# Side-chain changes in a minibinder against CcmA

The target is the cell shape determination protein CcmA from Burkholderiales.

Target sequence: MTVSKHRDHAQLGQNHHRPNRRNPALITGETPVSNHDNHRPPARLVPAEQLNNISSLIAEGAVFEGNFSSREDLGLKIDGVLKGNISFATGGTVHIGPTGLIDSTTIEADHILLEGQVRGTLMARKTLEITGTATLLGDALYDALLDIHPRAKLRGKVEFRGDLELRTAEGTGSR

Starting minibinder: MKKPPPAKVEKLPNGRLKLSIDDKIEFDFKIINGKLPPLKKQDGKTYLFVVNSKGKLIVYPLDSQ

Predicted structure:
């Protein structure tokens, strides 16, 4: 399904095969995709339950300088400008809307949905979602799930903070 | 219908404010432009935050119709 339609008629090249390449028969594993693909936004990585409990902290047009901290699991929507940091000791959902701008050192929460602009470091313990309208000048650190739209504009590093090991190429038996 | 949650506003040096809610939520801030918008949905309830001309934060629950 392309942009505004439930059915992807452009998927009519659904196999995209080149007949002259002697490709094997198409795998018909095209699962029924939801008819809402073009009218429904892509599935949000940040759980809807978290987004439904958001409180607007800074409205569009407002400019604040300061630091927010919480030991409670709640959600914040930023649609204006915050010059400062957001820190959730546990839980927390931070949604920076398309008009939002945070100029910070760090933003730390379980869930971060970035649609606007951030300078600083994002630290997401469960989900980090950066959409196609987003700009991030700084680092994106994530402990679990990451979704970055192809149109997102990022300058800095993207780093998984969990353990990383390549599989052993051939066992050396070293300890 | 119920008493508002305990919230405190403290004036800090240099025109800053510190909002504390239930000793669990803190916002140390200075308003450069605009107003503190109403906060919605803490613990499943909607609240209106009003800062009066003396800088006092008054919190009103709004989930009762």
């Amino acid at each position: 399904m392309t942009v505004s339609k439930h059915r992807d008629h452009a998927q009519l090249g659904q196999n995209h095969h080149r007949p002259n390449r002697r490709n094997p028969a198409l795998i018909t594993g095209e699962t029924p995709v939801s008819n809402h693909d073009n009218h429904r936004p892509p599935a949000r990585l940040v759980p809807a339950e978290q987004l439904n409990n958001i409180s607007s902290l800074i409205a569009e047009g407002a400019v604040f300088e300061g630091n927010f901290s919480s030991r409670e699991d709640l959600g914040l929507k930023i649609d204006g400008v915050l010059k400062g940091n957001i820190s959730f000791a546990t839980g927390g959902t931070v949604h920076i809307g398309p008009t939002g701008l945070i100029d910070s050192t760090t933003i730390e929460a379980d869930h971060i949905l970035l649609e606007g602009q951030v300078r600083g470091t994002l630290m997401a313990r469960k989900t980090l979602e950066i959409t196609g309208t987003a700009t991030l000048l700084g680092d994106a650190l994530y402990d679990a799930l990451l979704d970055i739209h192809p149109r997102a504009k990022l300058r800095g590093k993207v780093e998984f903070r969990g353990d990383l090991e390549l599989r052993t190429a051939e066992g050396t038996g070293s300890r | 219908m119920k008493k508002p949650p305990p919230a405190k506003v403290e004036k800090l040096p240099n025109g800053r404010l510190k909002l504390s809610i239930d000793d669990k939520i803190e916002f140390d801030f200075k308003i450069i432009n605009g107003k503190l918008p109403p906060l919605k949905k803490q613990d499943g309830k909607t609240y209106l935050f009003v800062v009066n001309s003396k800088g006092k934060l008054i919190v009103y629950p709004l989930d009762s119709q």

All structures and effects on binding described here come from computation rather than measurement.

1. I31T is expected to hurt binding relative to the starting design, which is the baseline until a variant improves on it. Ile31, in the binder's third strand, rests against the target's Phe64, whereas the threonine variant cannot be placed reliably on the target. A smaller side chain bearing a hydroxyl probably makes a poorer partner for the aromatic ring.

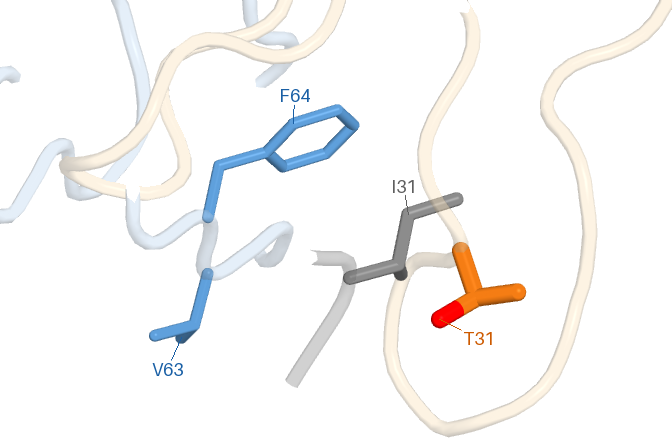
I31T overlaid on the earlier pose near target Val63 and Phe64, with the old side chain gray, the new one orange and target residues blue. In every panel, a dashed line is a polar contact in that particular model; a bond that most other predictions lack is treated as absent in the text.

2. K30E, one position earlier in that strand, is also expected to hurt. The backbone of binder Lys30 hydrogen-bonds to that of target Glu65, and with glutamate no dependable binding arrangement emerges. Either residue could supply the backbone bond, so repulsion between two neighbouring acids is a plausible cause.

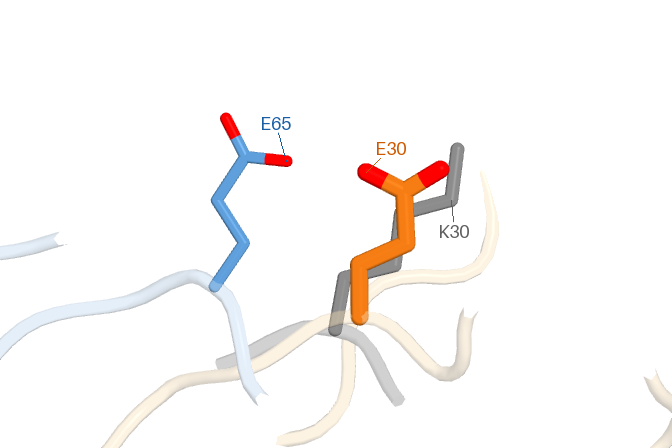
K30E beside the target's Glu65.

3. P38L, in the binder's fourth strand, is expected to help and enters the baseline. Proline only grazes target Ser56, while leucine lies against Ser55, Ser56 and Leu57, its longer nonpolar side chain apparently fitting this loop better. The binder also shifts: its Val51 meets target Asn53 and its Ser53 hydrogen-bonds to target Asp73, although its Lys40 loses a backbone hydrogen bond to Ser55.

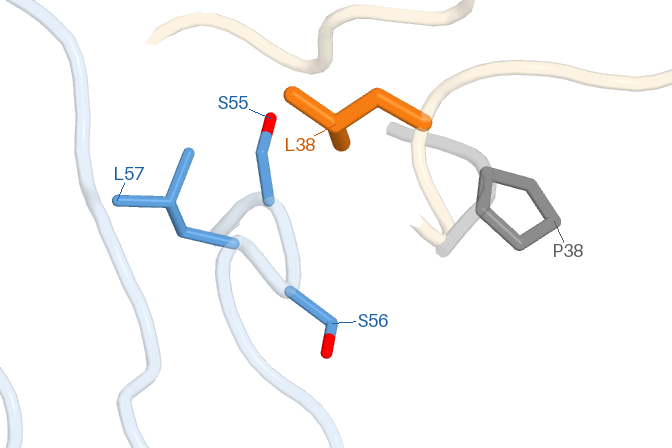
P38L with target Ser55, Ser56 and Leu57.

4. Changing the same position again, with L38H, is expected to hurt, so leucine stays. Like proline, histidine makes only glancing contact with target Ser56, suggesting that a polar ring cannot reproduce leucine's fit. The binder moves, losing the new contacts of its Val51 and Ser53 as well as the hydrogen bond from its Asn33 to the backbone of target Gly61.

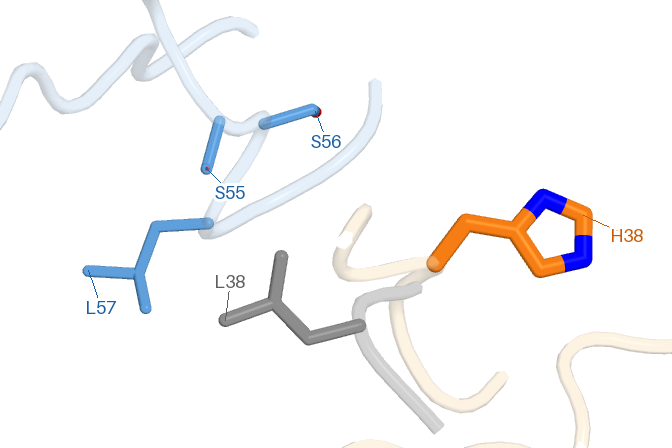
L38H beside target residues Ser55 to Leu57.

5. With K30Y, the expected effect is to hurt binding. Tyrosine keeps the backbone bond to target Glu65 and adds packing against that residue. However, the pose shifts, separating binder Ile25 from target Glu72 and binder Pro37 from target Ser56 and Leu57. The local gain may not repay these losses, or the removal of a positive charge beside an acid.

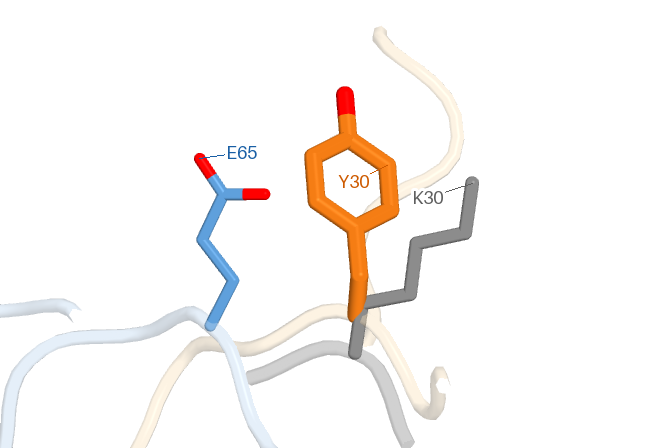
K30Y next to target Glu65.

6. D23N and L38T together are expected to hurt greatly. In the baseline, binder Asp23 sits in a loop and has a backbone hydrogen bond with target Arg71, while Leu38 covers target Ser55 to Leu57. The variant has no reliable placement. Threonine may be too short and polar to replace leucine, but its effect cannot be separated from that of D23N.

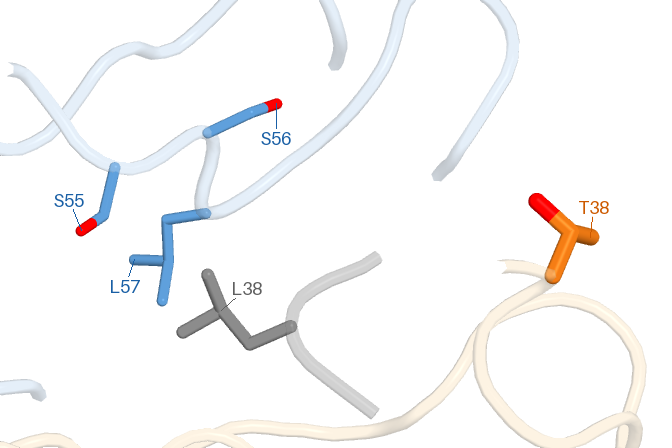
L38T superimposed on the earlier pose, with target Ser55, Ser56 and Leu57.

7. The pairing of K30V with F49Y is expected to hurt. Valine preserves the backbone bond to target Glu65, while the fifth-strand position 49 loses its faint contact with target Ser55. Binder Ile32 and Pro37 also come away from target Glu65 and Ser56, respectively. The result fits a preference for lysine at position 30, although the added hydroxyl of Tyr49 could contribute.

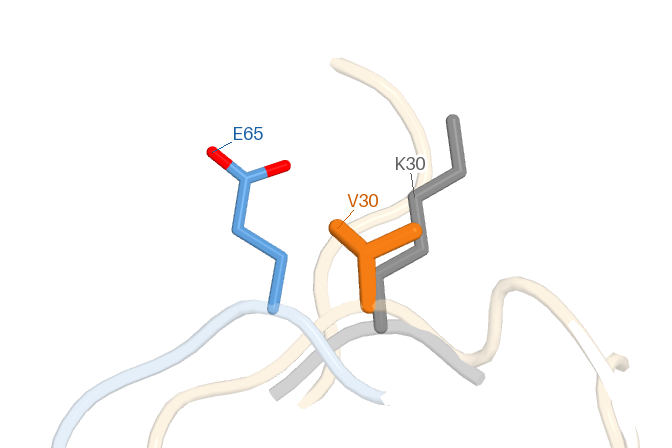
K30V and the target's Glu65.

8. A variant carrying I31L and S53P is expected to hurt binding. Leucine still reaches target Phe64, but proline in the binder's loop cannot donate the hydrogen bond that serine makes to target Asp73. In the shifted pose, binder Leu39 gains contacts with target Ser55, yet binder Phe27 and Pro37 leave target Leu57, and binder Asp22 approaches the similarly charged target Glu72. Either change could be responsible.

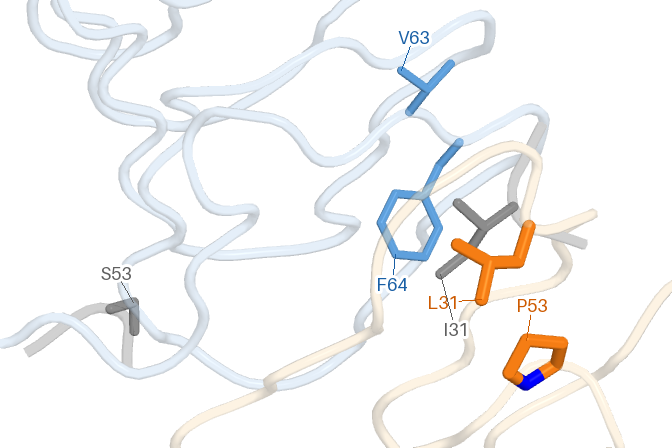
S53P and I31L, with the old binder overlaid on the new pose and target Val63 and Phe64 drawn.

9. F29V with V50T is expected to make little difference, and neither is carried forward. Binder Val29 keeps the contact with target Phe64 and adds Glu65 and Gly66, while Thr50 lacks valine's marginal contact with target Ser55. As the binder shifts, its Lys40 replaces its Lys24 in a salt bridge with target Glu72, and its Phe27 loses target Leu57 and Phe64. Gains and losses may cancel, and an aromatic ring at position 29 appears dispensable here.

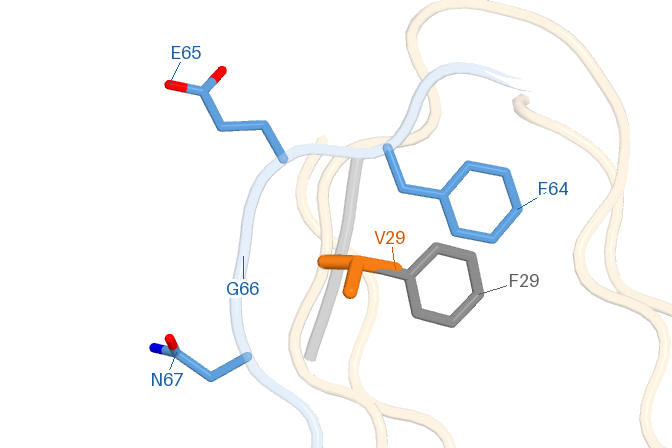
F29V alongside target Phe64, Glu65, Gly66 and Asn67.

10. Combining I25L and F27D in the third strand is expected to hurt severely. Binder Ile25 normally contacts target Phe68, Glu72 and Leu74, and Phe27 lies among target Leu57, Phe64, Asn67 and Phe68. No trustworthy complex is obtained for the variant. Burying an acid in this largely hydrophobic patch seems the likelier cause, though the two changes are not separated.

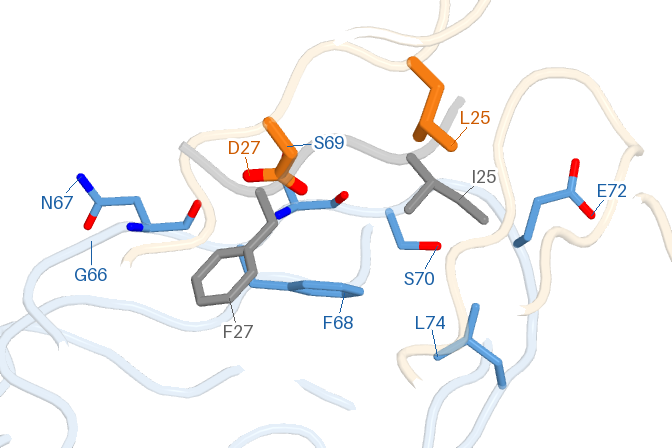
F27D and I25L laid over the earlier pose, with target residues including Asn67, Phe68, Glu72 and Leu74.

11. F27G plus V51W is likewise expected to hurt a great deal. The binder's position on the target becomes uncertain. Glycine removes the ring that covers target Leu57, Phe64 and Phe68, and generally makes a strand less stable. Tryptophan may also crowd the place where binder Val51 touches target Asn53 and has a backbone hydrogen bond with Ser55.

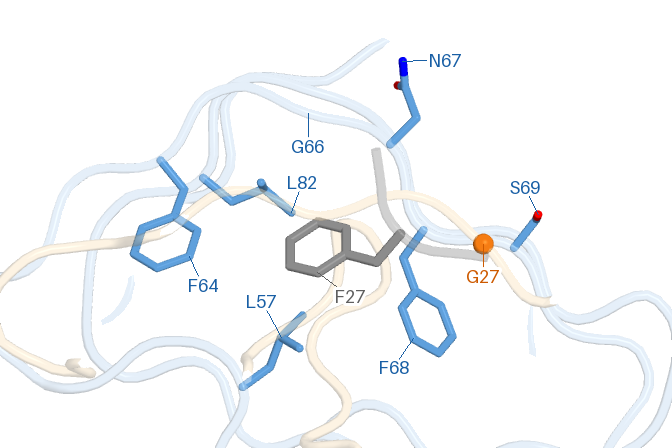
F27G on the earlier pose, among target residues including Leu57, Phe64, Phe68 and Leu82.

12. E26V and K35I are jointly expected to help, and both join the baseline. Their own contacts do not explain why: binder Val26 keeps the backbone bond to target Ser69, and loop residue 35 still only brushes target Phe64. Valine's preference for strands may contribute. The pose also shifts, with binder Lys40 forming a salt bridge to target Glu72 and binder Leu39 meeting target Ser55. In exchange, binder Pro37, Leu38 and Val51 give up some packing, and binder Asp22 nears Glu72.

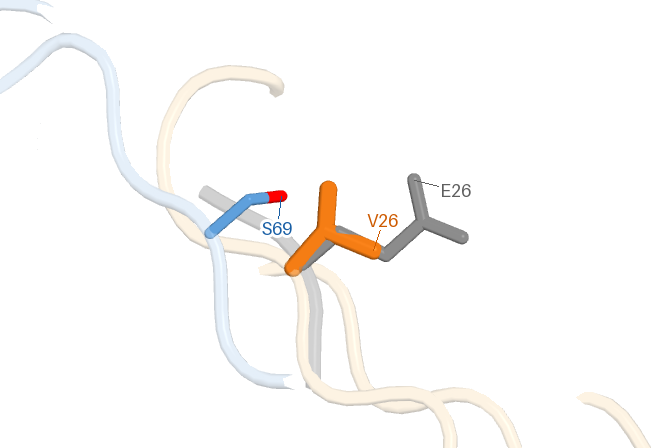
E26V beside target Ser69.

13. Against this baseline, K24D with K41H is expected to hurt. Binder Asp24 retains the backbone bond to target Arg71 and gains a salt bridge with it, but also puts negative charge beside target Glu72. Binder position 41 only skims target Asn53 with either side chain. Repulsion from Glu72 may outweigh the new ion pair, although an effect of K41H cannot be excluded.

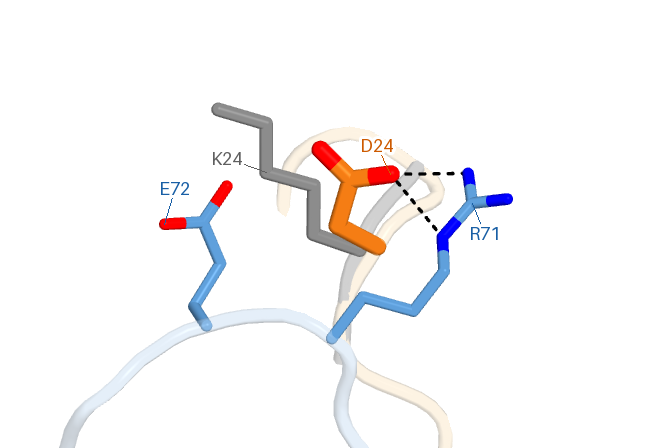
K24D with target Arg71 and Glu72.

14. When I31L is paired with N33E, the variant is expected to hurt binding badly. In the baseline, binder Ile31 meets target Phe64, while Asn33 hydrogen-bonds to the backbones of target Gly61 and Val63. The variant settles into no dependable pose. Glutamate lacks asparagine's side-chain hydrogen bond donor, which could loosen this end of the strand, but leucine may share the blame.

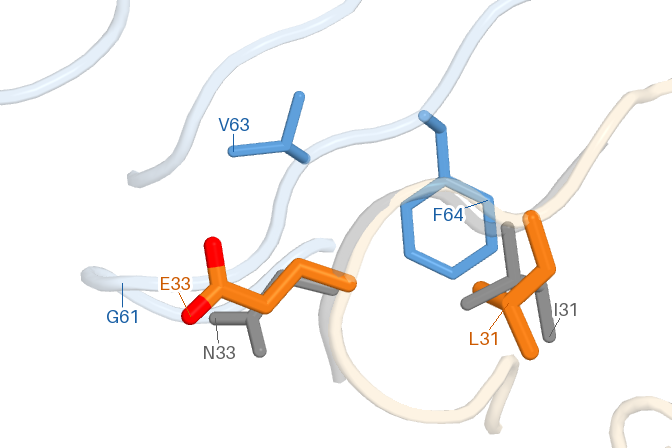
N33E and I31L near target Gly61, Val63 and Phe64.

15. L36E alone is expected to hurt greatly. Leu36 reaches from the binder's fourth strand to target Phe64, and with glutamate there the complex can no longer be modelled with confidence. Because this is a single change, the loss belongs to position 36. It probably reflects the cost of replacing a hydrophobic contact with a charge that prefers water.

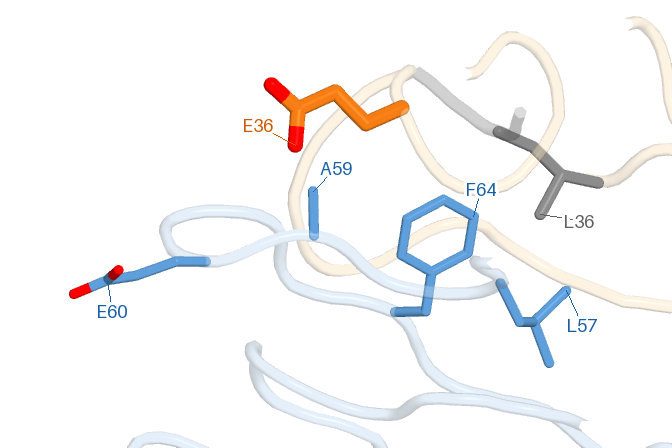
L36E overlaid on the earlier pose, with target Leu57, Ala59, Glu60 and Phe64.

16. F29Q and N33Y, both in the third strand, are expected to hurt severely in combination. No reliable placement remains. Glutamine puts a polar amide where binder Phe29 meets target Phe64, unlike the nonpolar valine tolerated earlier. Tyrosine replaces the compact asparagine that bonds to target Gly61 with a bulky ring. Either alteration could account for the result.

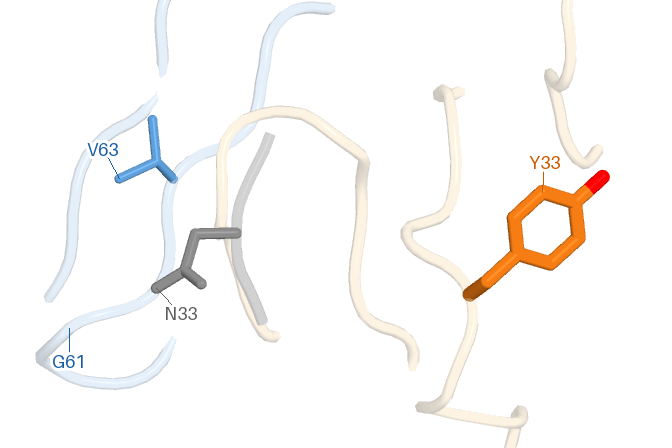
N33Y superimposed on the earlier pose near target Gly61 and Val63.

17. The single change I25R is expected to hurt. Arginine forms a salt bridge with target Glu72 and still touches Leu74, and binder Asp22 is no longer close to Glu72. However, isoleucine's contact with target Phe68 disappears. Since the charge pairing looks more favorable, the result suggests that nonpolar fit matters more at this position.

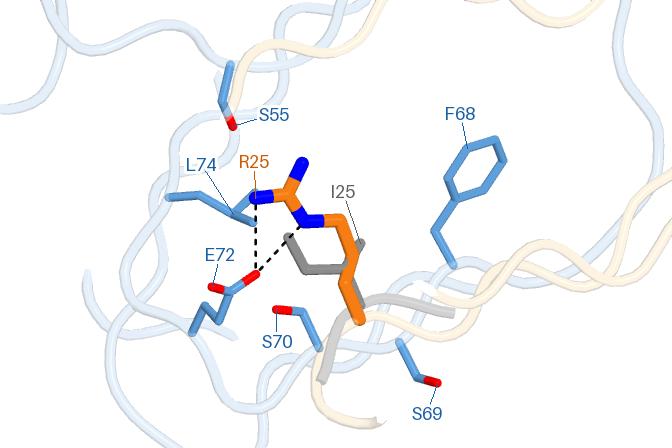
I25R among target residues including Phe68, Glu72 and Leu74.

18. P37Q with K40R is expected to help, and both fourth-strand changes pass into the baseline. Binder Pro37 rests on target Leu57, whereas glutamine only lightly touches Ser55, Ser56 and Leu57. Arginine maintains lysine's salt bridge to target Glu72. These contacts do not account for the gain. A less constrained backbone or better ion-pair geometry is possible, but neither change can be credited alone.

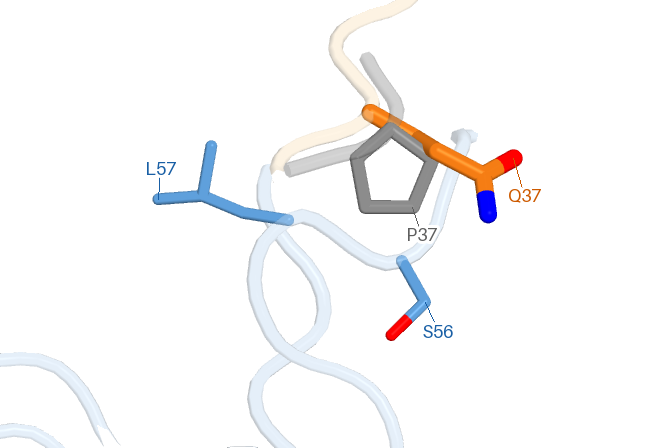
P37Q next to target Ser56 and Leu57.

19. Introducing I25Y with I35A is expected to hurt greatly, and the baseline stands. Binder Tyr25 keeps contact with target Leu74 but loses Phe68 and Glu72, while Ala35 remains at the fringe of the interface. Binder Leu39 gains a backbone bond to target Ser55, and binder Phe27 loses target Gly66. Like arginine, tyrosine may fit isoleucine's space poorly, though shortening residue 35 could also matter.

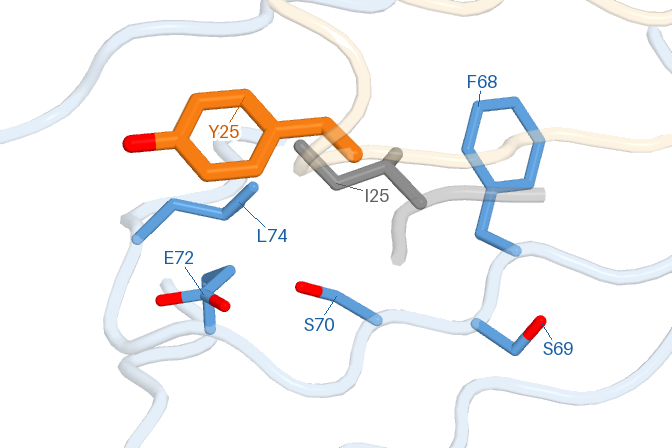
I25Y with target residues including Phe68, Glu72 and Leu74.

The best design overall is variant 18, which carries E26V, K35I, P37Q, P38L and K40R. It is predicted to bind far better than the starting design, and its interface is modelled with confidence.

Final sequence: MKKPPPAKVEKLPNGRLKLSIDDKIVFDFKIINGILQLLRKQDGKTYLFVVNSKGKLIVYPLDSQ

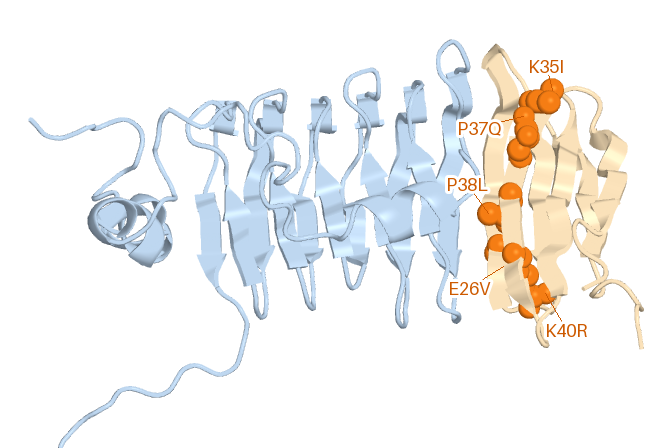
The final complex, with the target pale blue, the binder pale orange and side chains that differ from the start as orange spheres.

The predictions favor a binder that pairs a strand with the target from Val63 to Arg71, through backbone hydrogen bonds at binder positions 24, 26, 28, 30, 32 and 33. Hydrophobic side chains cover the adjoining surface. Binder Ile25 meets target Phe68 and Leu74, binder Phe27 spans target Leu57, Phe64, Phe68 and Leu82, and binder Phe29, Ile31 and Leu36 gather around target Phe64. Single changes support isoleucine at 25 and 31 and leucine at 36 and 38, the last of these touching target Leu74 in the final pose. Support for Phe27, and for Asn33 beside target Gly61, comes from their contacts and from paired changes, while position 29 appears to accept a smaller nonpolar residue.

Around this core, the predictions favor positive charge near the target's acids: Lys30 beside Glu65 and, less certainly, Lys24 and Arg40 near Glu72. Val26, Ile35 and Gln37 belong to the favored combination, but their separate contributions are unknown. The predictions argue against polar or charged residues in the hydrophobic core, bulky replacements at position 25, and acids at positions 24 and 30, even where a change offers a new salt bridge.